The target is a SinR/xre family transcription regulator from Bacillales.

Target sequence: MLNKRLSLLRKEHNLKQEELAKILGVARTTYGMYEQGKRNPDYETLQKIADYFNVTADYLLGRSDDPNQNEDENFDPLEELKQFMIENNMQGTDLGFYDIEKWKQLSREDIEDVKKHFEYVLHRARERNKENK

Starting nanobody, numbered sequentially along the chain: QVQLQESGGGLVQAGGSLRVSCAASGRTFSIRTMAWFRQAPGKEREFLAAMPRNGKTFYGDSVRGRFTISRDYAKNSVDLQLDGLRPEDTAVYYCAAYVRDRSGGLWESNNYWGQGTQVTVSS

Predicted starting complex, target first:
């Protein structure tokens, strides 16, 4: 799982194997073995991979399908949503307070999903308005 | 969707300094990593520096100690301070932004590039 997720992340960042090897401080051939599944990175290299790609070690190891960490001790889903609404000029909307207890149960991944669906809707509305002039 | 615009390139004498900037617009909250690359004509592009969301910094070997990456979250920008410039640093400098979003229950990613800014270092 690590080798496949590592290859995907590298390609998504438009990096050559040589470039990523240099970033990680390993030989190109050693890096190639990571992607082939013939060798696993040591702990320090795994940490660099996780840091560079902004993903969890659990995602790299196949223990999670969520690449983002949600173990931030200060994570507050309601505050994230409020900040998102402020950034999108929705401060006067009372949606975030309708059922505070349910909103507090959301993970970071849930909040990211809410933000993405909201932006999609806003994007569609903006494109529709441009077409209608 | 993210748009990137580089600025700050120009002509400078060897040993001099420049600061190149990359301004991001659009869905900037989805940006995970911002990075700088350069490419001279007829050469392969070269990784220079990156800063993921956690604030850690990564530098290419040829520029470590001379270049410094920084981000300005209020301006949604990433800068690269170029010190101790040499003629071999002459290139087009490109900003890249890696974006990760959720779609259809899956995480999707995109990598956006700016148009580049020319840095020319004379002898």
């Amino acid at each position: 799982m690590l080798n496949k997720r590592l290859s995907l992340l590298r390609k998504e960042h438009n990096l050559k194997q040589e470039e990523l090897a240099k970033i990680l401080g390993v030989a190109r051939t050693t890096y190639g073995m990571y992607e082939q599944g013939k060798r696993n990175p040591d702990y320090e290299t795994l940490q660099k991979i996780a840091d560079y790609f902004n993903v969890t070690a659990d995602y790299l190891l196949g223990r999670s399908d969520d690449p983002n960490q949600n173990e931030d001790e200060n994570f507050d889903p309601l505050e994230e949503l409020k900040q998102f609404m402020i950034e999108n000029n929705m401060q006067g909307t009372d949606l975030g307070f309708y059922d505070i207890e349910k909103w507090k149960q959301l993970s970071r991944e849930d909040i990211e999903d809410v933000k993405k669906h909201f932006e999609y809707v806003l994007h569609r509305a903006r494109e529709r308005n441009k077409e209608n002039k | 969707q993210v748009q990137l615009q580089e600025s700050g390139g120009g002509l400078v004498q060897a040993g001099g300094s420049l600061r190149v900037s990359c301004a991001a617009s659009g869905r900037t909250f989805s940006i995970r990593t911002m990075a700088w690359f350069r490419q001279a004509p007829g050469k392969e592009r070269e990784f220079l520096a990156a800063m993921p969301r956690n604030g850690k910094t990564f530098y290419g070997d040829s520029v470590r100690g001379r270049f410094t990456i920084s981000r300005d979250y209020a301006k949604n920008s990433v800068d690269l301070q170029l010190d101790g410039l040499r003629p071999e640093d002459t290139a087009v400098y490109y900003c890249a932004a890696y974006v990760r979003d959720r779609s259809g229950g899956l995480w999707e990613s995109n990598n956006y590039w700016g148009q580049g800014t020319q840095v020319t270092v004379s002898s």

All structures and outcomes here are computed predictions, unverified by experiment.

## Trial 1: E108V/N111Q

Problem: In the binder's CDR3, Glu108 makes no lasting contact, while Asn111 rests against target His13 and Asn14. Is E108V/N111Q predicted to bind worse than the starting design?

Solution: No, better, and it becomes the reference. Val108 also lacks a partner, but Gln111 keeps His13 and hydrogen-bonds to target Asn14. Its longer reach may help, though neither substitution is tested alone.

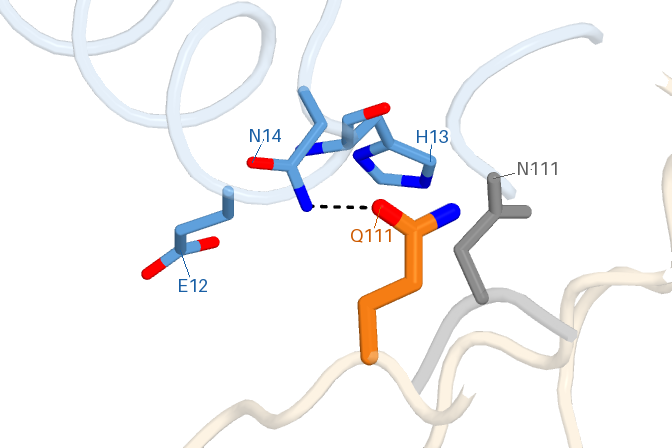
N111Q beside target Glu12, His13 and Asn14, with the old side chain gray, the new orange and the target blue. In every panel, a dashed line is a polar contact in that particular model; some don't hold up in repeat predictions, and the text doesn't count them.

## Trial 2: N54K/Y98F/R102N

Problem: Binder Asn54 grazes target Asp51, Asn54 and Gln69. Binder Tyr98 lies against target Glu12 and His13, hydrogen-bonding to Glu12, and binder Arg102 meets target Glu109. Claim: N54K/Y98F/R102N improves predicted binding. Agree or disagree?

Solution: Disagree; it is far worse. With no reliable pose for the variant, the cause is unclear.

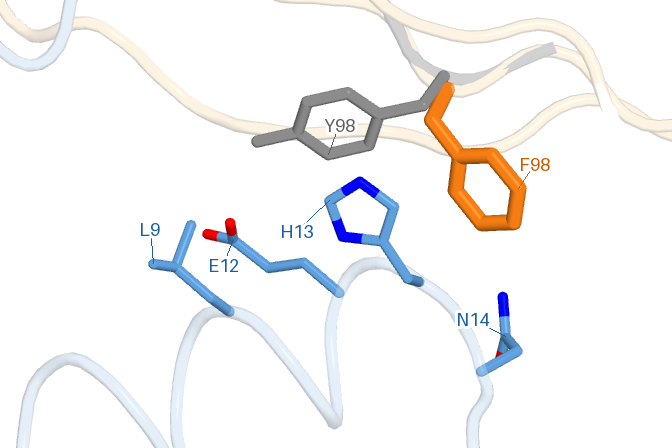
Y98F overlaid on the reference pose, near target Glu12 and His13.

## Trial 3: G26A/T33Q/Y98M

Problem: In CDR1, Gly26 has no partner and Thr33 brushes target Tyr52 and Asn54. CDR3 Tyr98 contacts target Glu12 and His13. Does G26A/T33Q/Y98M leave predicted binding intact?

Solution: Yes, and greatly improves it, making this the reference. Gln33 lies against target Tyr52 and hydrogen-bonds to its backbone, plausibly through its extra length. Met98 keeps both neighbors without tyrosine's hydrogen bond, so that bond appears dispensable. Ala26 makes no contact.

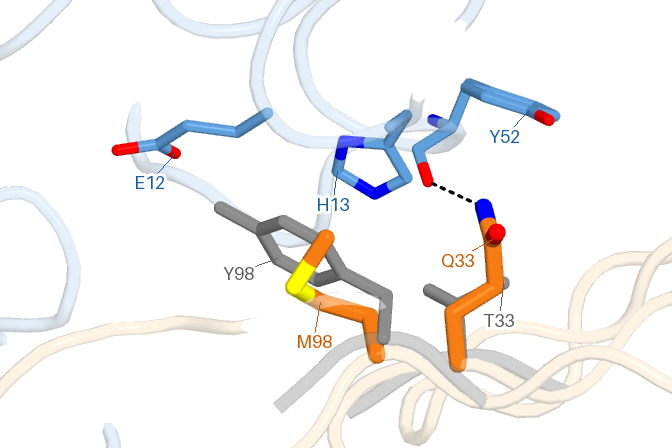
Y98M and T33Q near target Glu12, His13 and Tyr52, with the old binder overlaid on the new pose.

## Trial 4: F58L/R102L/W107R

Problem: CDR2 Phe58 sits against target Ile23, Asp51 and Tyr52. In CDR3, Arg102 skims target Glu112, and Trp107 skims target Arg108 and Glu112. Is predicted binding impaired by F58L/R102L/W107R?

Solution: Yes, severely, and no dependable pose emerges. Phe58 has the most substantial contacts of the three, making its loss a suspect.

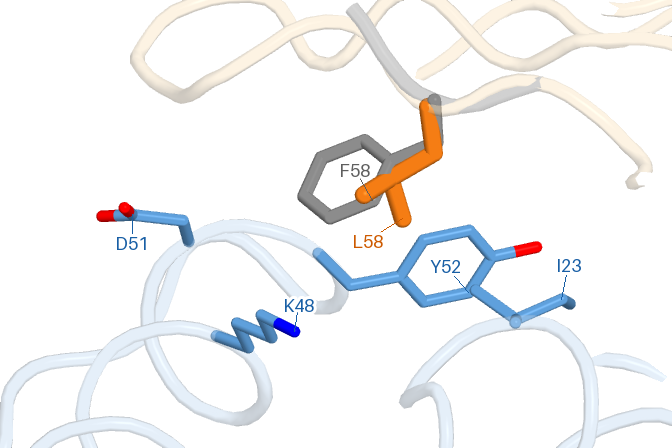
F58L overlaid on the reference pose, near target Ile23, Asp51 and Tyr52.

## Trial 5: F58L/S109N

Problem: Binder Phe58 covers target Ile23, Asp51 and Tyr52, while CDR3 Ser109 only grazes target Glu12. Is F58L/S109N expected to bind worse than the reference?

Solution: Yes, far worse, again without a trustworthy pose. Leucine may be a poor stand-in for the flat ring, although Asn109 could contribute.

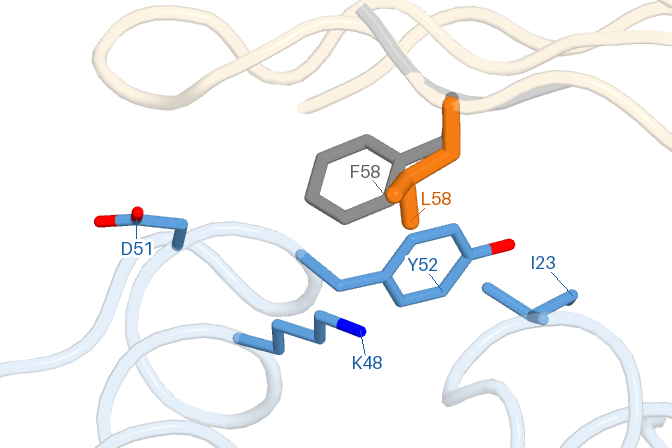
F58L placed on the reference pose, beside target Ile23, Lys48, Asp51 and Tyr52.

## Trial 6: F29Q/R100K

Problem: CDR1 Phe29 leans on target Arg108, and CDR3 Arg100 lies near that same positive charge. Claim: F29Q/R100K is a better binder in the model. Agree or disagree?

Solution: Disagree; it is much worse. The binder shifts, and neither new residue finds a steady partner. Lysine keeps the charge, so arginine's shape may matter, or the lost ring at 29 may be responsible.

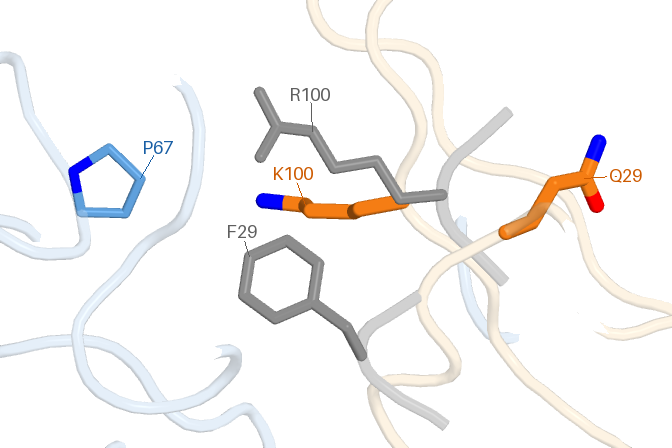
F29Q and R100K with target Pro67, the old binder overlaid on the new pose.

## Trial 7: F29V/R53S/F58M

Problem: Binder Phe29 touches target Arg108, CDR2 Arg53 brushes target Asn54, and binder Phe58 spans target Ile23, Asp51 and Tyr52. Does F29V/R53S/F58M leave modelled binding intact?

Solution: No, it impairs it. In a shifted pose, Ser53 hydrogen-bonds to target Asn54 and Glu71, but Val29 has no partner and Met58 keeps only Tyr52. The new bonds apparently cannot offset the lost packing.

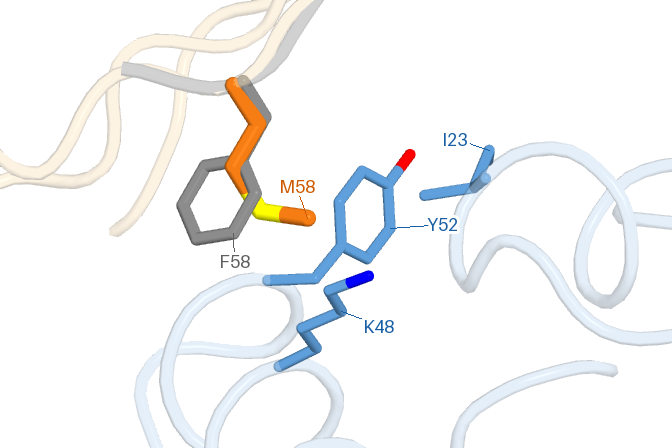
F58M near target Ile23, Lys48 and Tyr52, with the old binder overlaid on the new pose.

## Trial 8: R32Q/M34V/L106G

Problem: CDR1 Arg32 hydrogen-bonds to target Asn68 and the backbone of target Asn54. Binder Met34 and Leu106 make no lasting contact. Is predicted binding impaired by R32Q/M34V/L106G?

Solution: Not at all; it is enhanced, and this becomes the reference. The pose shifts, Gln32 bonds to target Asn54, and binder Trp107 settles against target Asn68. Val34 and Gly106 lack partners, so any effect of theirs is probably indirect, perhaps through loop shape.

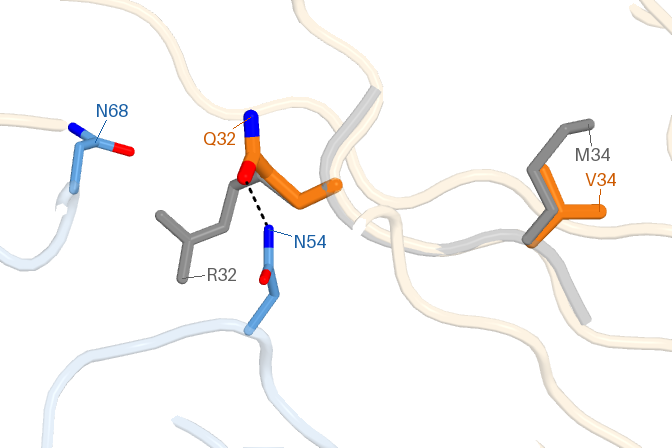
R32Q and M34V with target Asn54 and Asn68, the old binder overlaid on the new pose.

## Trial 9: K56L/F58G/S109R

Problem: Binder Lys56 rests on target Asp51, binder Phe58 on target Ile23, Asp51 and Tyr52, and binder Ser109 on target Glu12. Is K56L/F58G/S109R predicted to bind worse than the reference?

Solution: Yes, far worse. The binder moves, and Leu56 and Gly58 make only glancing contact. Arg109 hydrogen-bonds to target His13 and the Phe53 backbone, while binder Arg100 loses its bonds to the target backbone. Removing the ring and displacing Arg100 probably both cost.

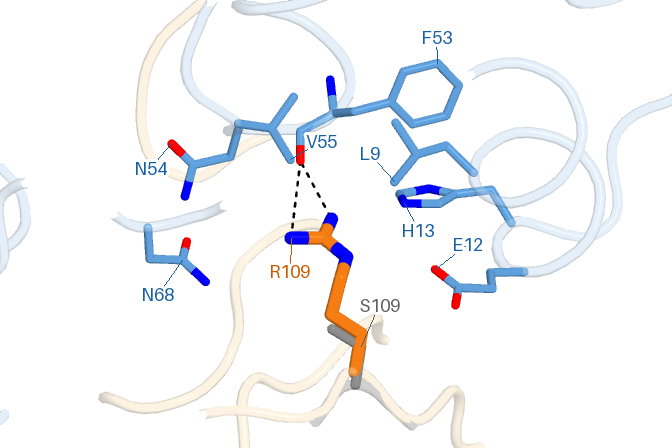
S109R near target Glu12, His13 and Phe53, with the old binder overlaid on the new pose.

## Trial 10: F29H/Q32E/F58W

Problem: Binder Phe29 now lies against target Phe84, binder Gln32 bonds to target Asn54, and binder Phe58 covers target Ile23, Asp51 and Tyr52. Claim: F29H/Q32E/F58W improves expected binding. Agree or disagree?

Solution: Disagree; it is much worse. The pose shifts, and Glu32 keeps its bond, but His29 loses contact and Trp58 trades target Ile23 for Lys48. An aromatic ring alone may not suffice at 58.

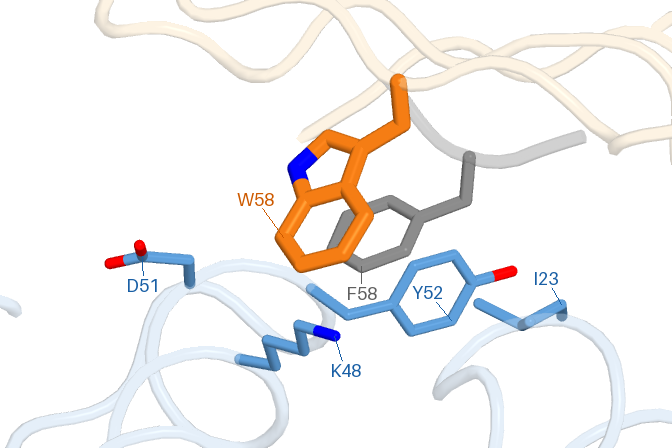
F58W beside target Ile23, Lys48, Asp51 and Tyr52.

## Trial 11: Q33M/N54L/F58I

Problem: Binder Gln33 bonds to the backbone of target Tyr52, and binder Asn54 to target Asn54 and the Asp51 backbone. Binder Phe58 meets target Ile23, Asp51 and Tyr52. Does Q33M/N54L/F58I leave predicted binding intact?

Solution: No, it badly impairs it, leaving no credible pose. Nonpolar side chains cannot replace the amides' hydrogen bonds, which likely compounds the loss of the ring.

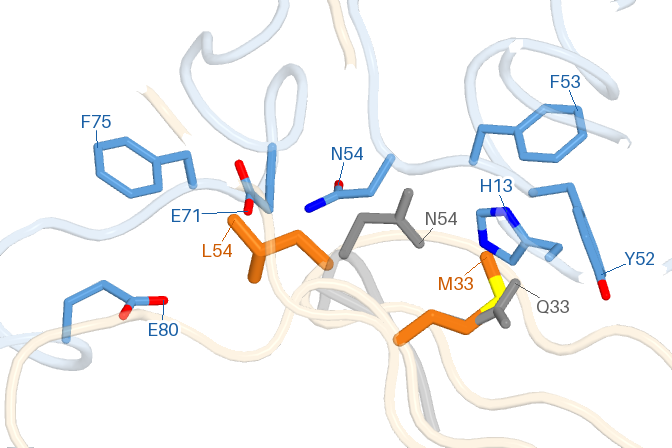
N54L and Q33M overlaid on the reference pose, near target Tyr52, Phe53 and Asn54.

## Trial 12: F29M/R53K/R102K

Problem: Binder Phe29 touches target Phe84, binder Arg53 forms a salt bridge with target Glu80, and binder Arg102 has no partner. Is modelled binding impaired by F29M/R53K/R102K?

Solution: No, it is about equal, and the reference stays. Lys53 pairs with target Glu71 instead, while Met29 and Lys102 make no steady contact. The ring at 29 seems expendable, and either positive side chain appears workable at 53.

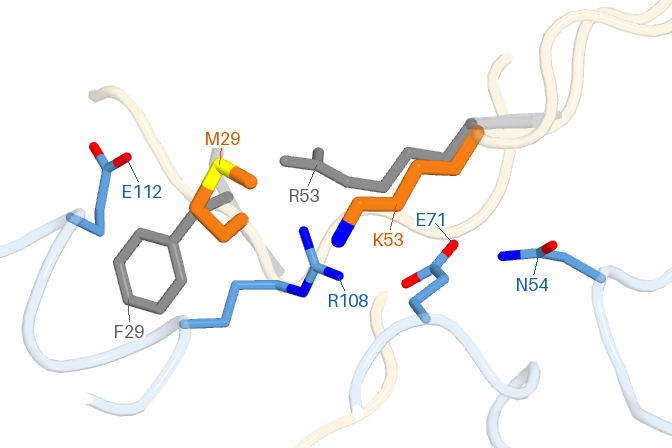
F29M and R53K with target Asn54, Glu71 and Arg108, the old binder overlaid on the new pose.

## Trial 13: A50I/F58V/M98I

Problem: CDR2 Ala50 and Phe58 both touch target Tyr52, with Phe58 also reaching Ile23 and Asp51. Binder Met98 meets target Glu12 and His13. Is A50I/F58V/M98I expected to bind worse than the reference?

Solution: Yes, far worse, with no reliable pose. Isoleucine at 50 may crowd Tyr52 while valine at 58 covers too little, and Ile98 may also contribute.

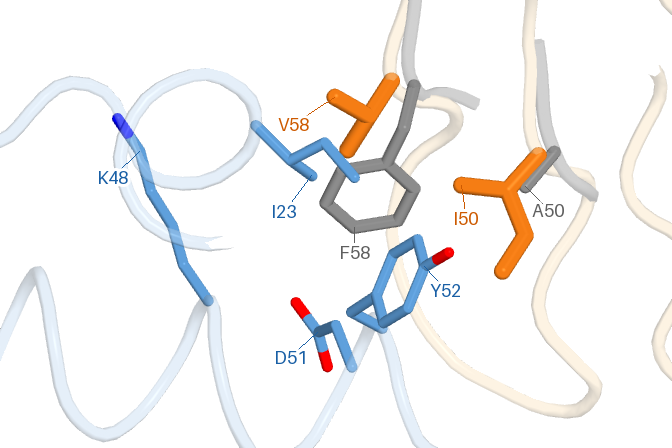
F58V and A50I overlaid on the reference pose, near target Ile23, Asp51 and Tyr52.

## Trial 14: P52G/R53K/R100N

Problem: Binder Pro52 rests on target Tyr52, and binder Arg53 pairs with target Glu80. Binder Arg100 now lies against target Pro67 and hydrogen-bonds to Asn68 and the backbone of Phe53 and Asn54. Claim: P52G/R53K/R100N improves predicted binding. Agree or disagree?

Solution: Disagree; it is much worse. In a shifted pose, Lys53 keeps the salt bridge, though near positive target Arg108, while Gly52 and Asn100 lose contact. Since R53K is tolerated in trial 12, those two are likelier causes.

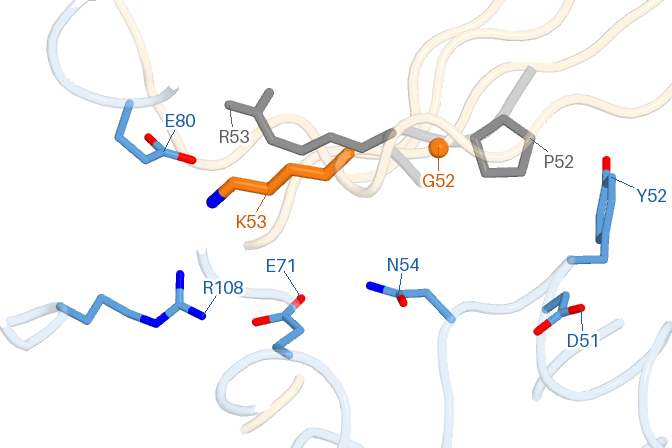
R53K and P52G near target Tyr52, Glu80 and Arg108.

## Trial 15: M98K/R100S/S109N

Problem: Binder Met98 touches target Glu12 and His13, and binder Ser109 touches target Glu12. Binder Arg100 holds target Phe53, Asn54, Pro67 and Asn68. Does M98K/R100S/S109N leave computed binding intact?

Solution: No, it sharply impairs it. The binder shifts, and Lys98 gains a salt bridge to target Glu12, but Ser100 and Asn109 lack partners and binder Trp107 leaves target Pro67 and Asn68. One new ion pair seemingly cannot replace arginine's network.

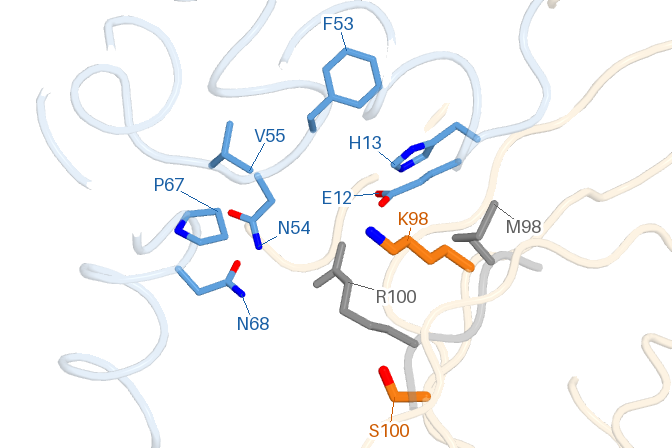
R100S and M98K with target Glu12, His13, Phe53, Asn54, Pro67 and Asn68.

## Trial 16: Q33I/M98H/S109K

Problem: Binder Gln33 bonds to the backbone of target Tyr52. Binder Met98 and Ser109 meet target Glu12, with Met98 also on His13. Is predicted binding impaired by Q33I/M98H/S109K?

Solution: Yes, severely. Ile33 touches target His13 and Tyr52 but cannot make the side-chain hydrogen bond. His98 keeps both neighbors, and Lys109 finds none. The pose shifts and binder Arg100 loses its hydrogen bonds, suggesting that the damage spreads beyond the substituted sites.

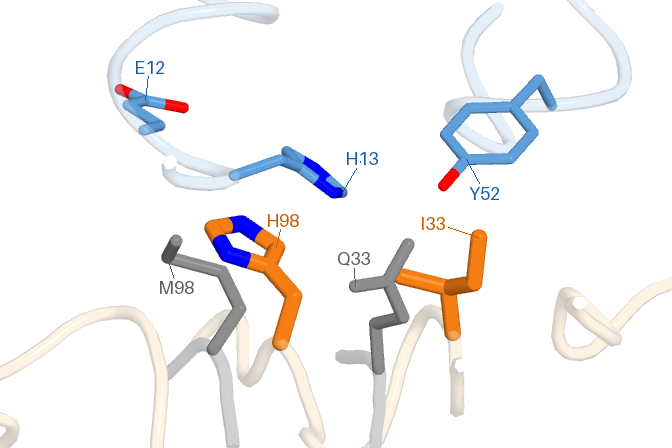
M98H and Q33I beside target Glu12, His13 and Tyr52.

## What the target wants

The best design comes from trial 8 and carries G26A/R32Q/T33Q/M34V/Y98M/L106G/E108V/N111Q. It is predicted to bind far better than the start, with a confidently modelled interface.

Final sequence: QVQLQESGGGLVQAGGSLRVSCAASARTFSIQQVAWFRQAPGKEREFLAAMPRNGKTFYGDSVRGRFTISRDYAKNSVDLQLDGLRPEDTAVYYCAAMVRDRSGGGWVSNQYWGQGTQVTVSS

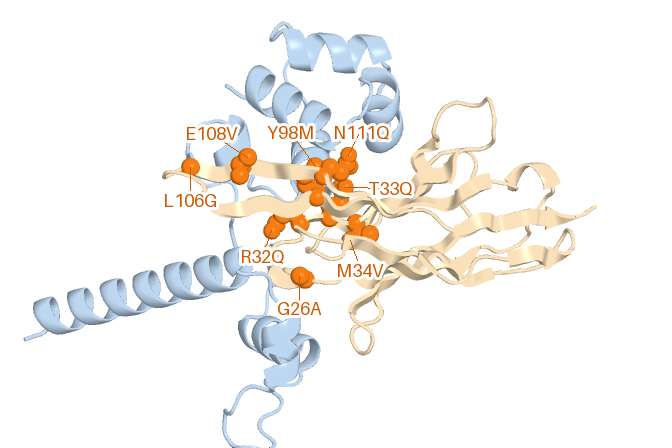
The final complex, with the target pale blue, the binder pale orange and side chains that differ from the start as orange spheres.

The predictions favor nonpolar packing around target Tyr52 and Ile23: phenylalanine at binder positions 47 and 58, with compact Ala50 and Pro52 against Tyr52. Around this patch they favor hydrogen-bonding side chains, with binder Gln32, Gln33, Asn54 and especially Arg100 engaging the target from Asp51 to Asn54. Binder Arg100 and Trp107 also cover target Pro67 and Asn68.

Along target Glu12 to Asn14, the favored binder residues are flexible Met98, small Ser109 and polar Gln111. Framework Glu44 and Arg45 pair with target Lys16 and Glu19, though they are never varied. Binder position 53 accepts arginine or lysine, and 29 and 102 allow some change.

The predictions argue against replacing binder Phe58 or Arg100, making 33 or 54 nonpolar, or enlarging Ser109. Every variant that does so fares worse, although each carries other substitutions that may share the blame.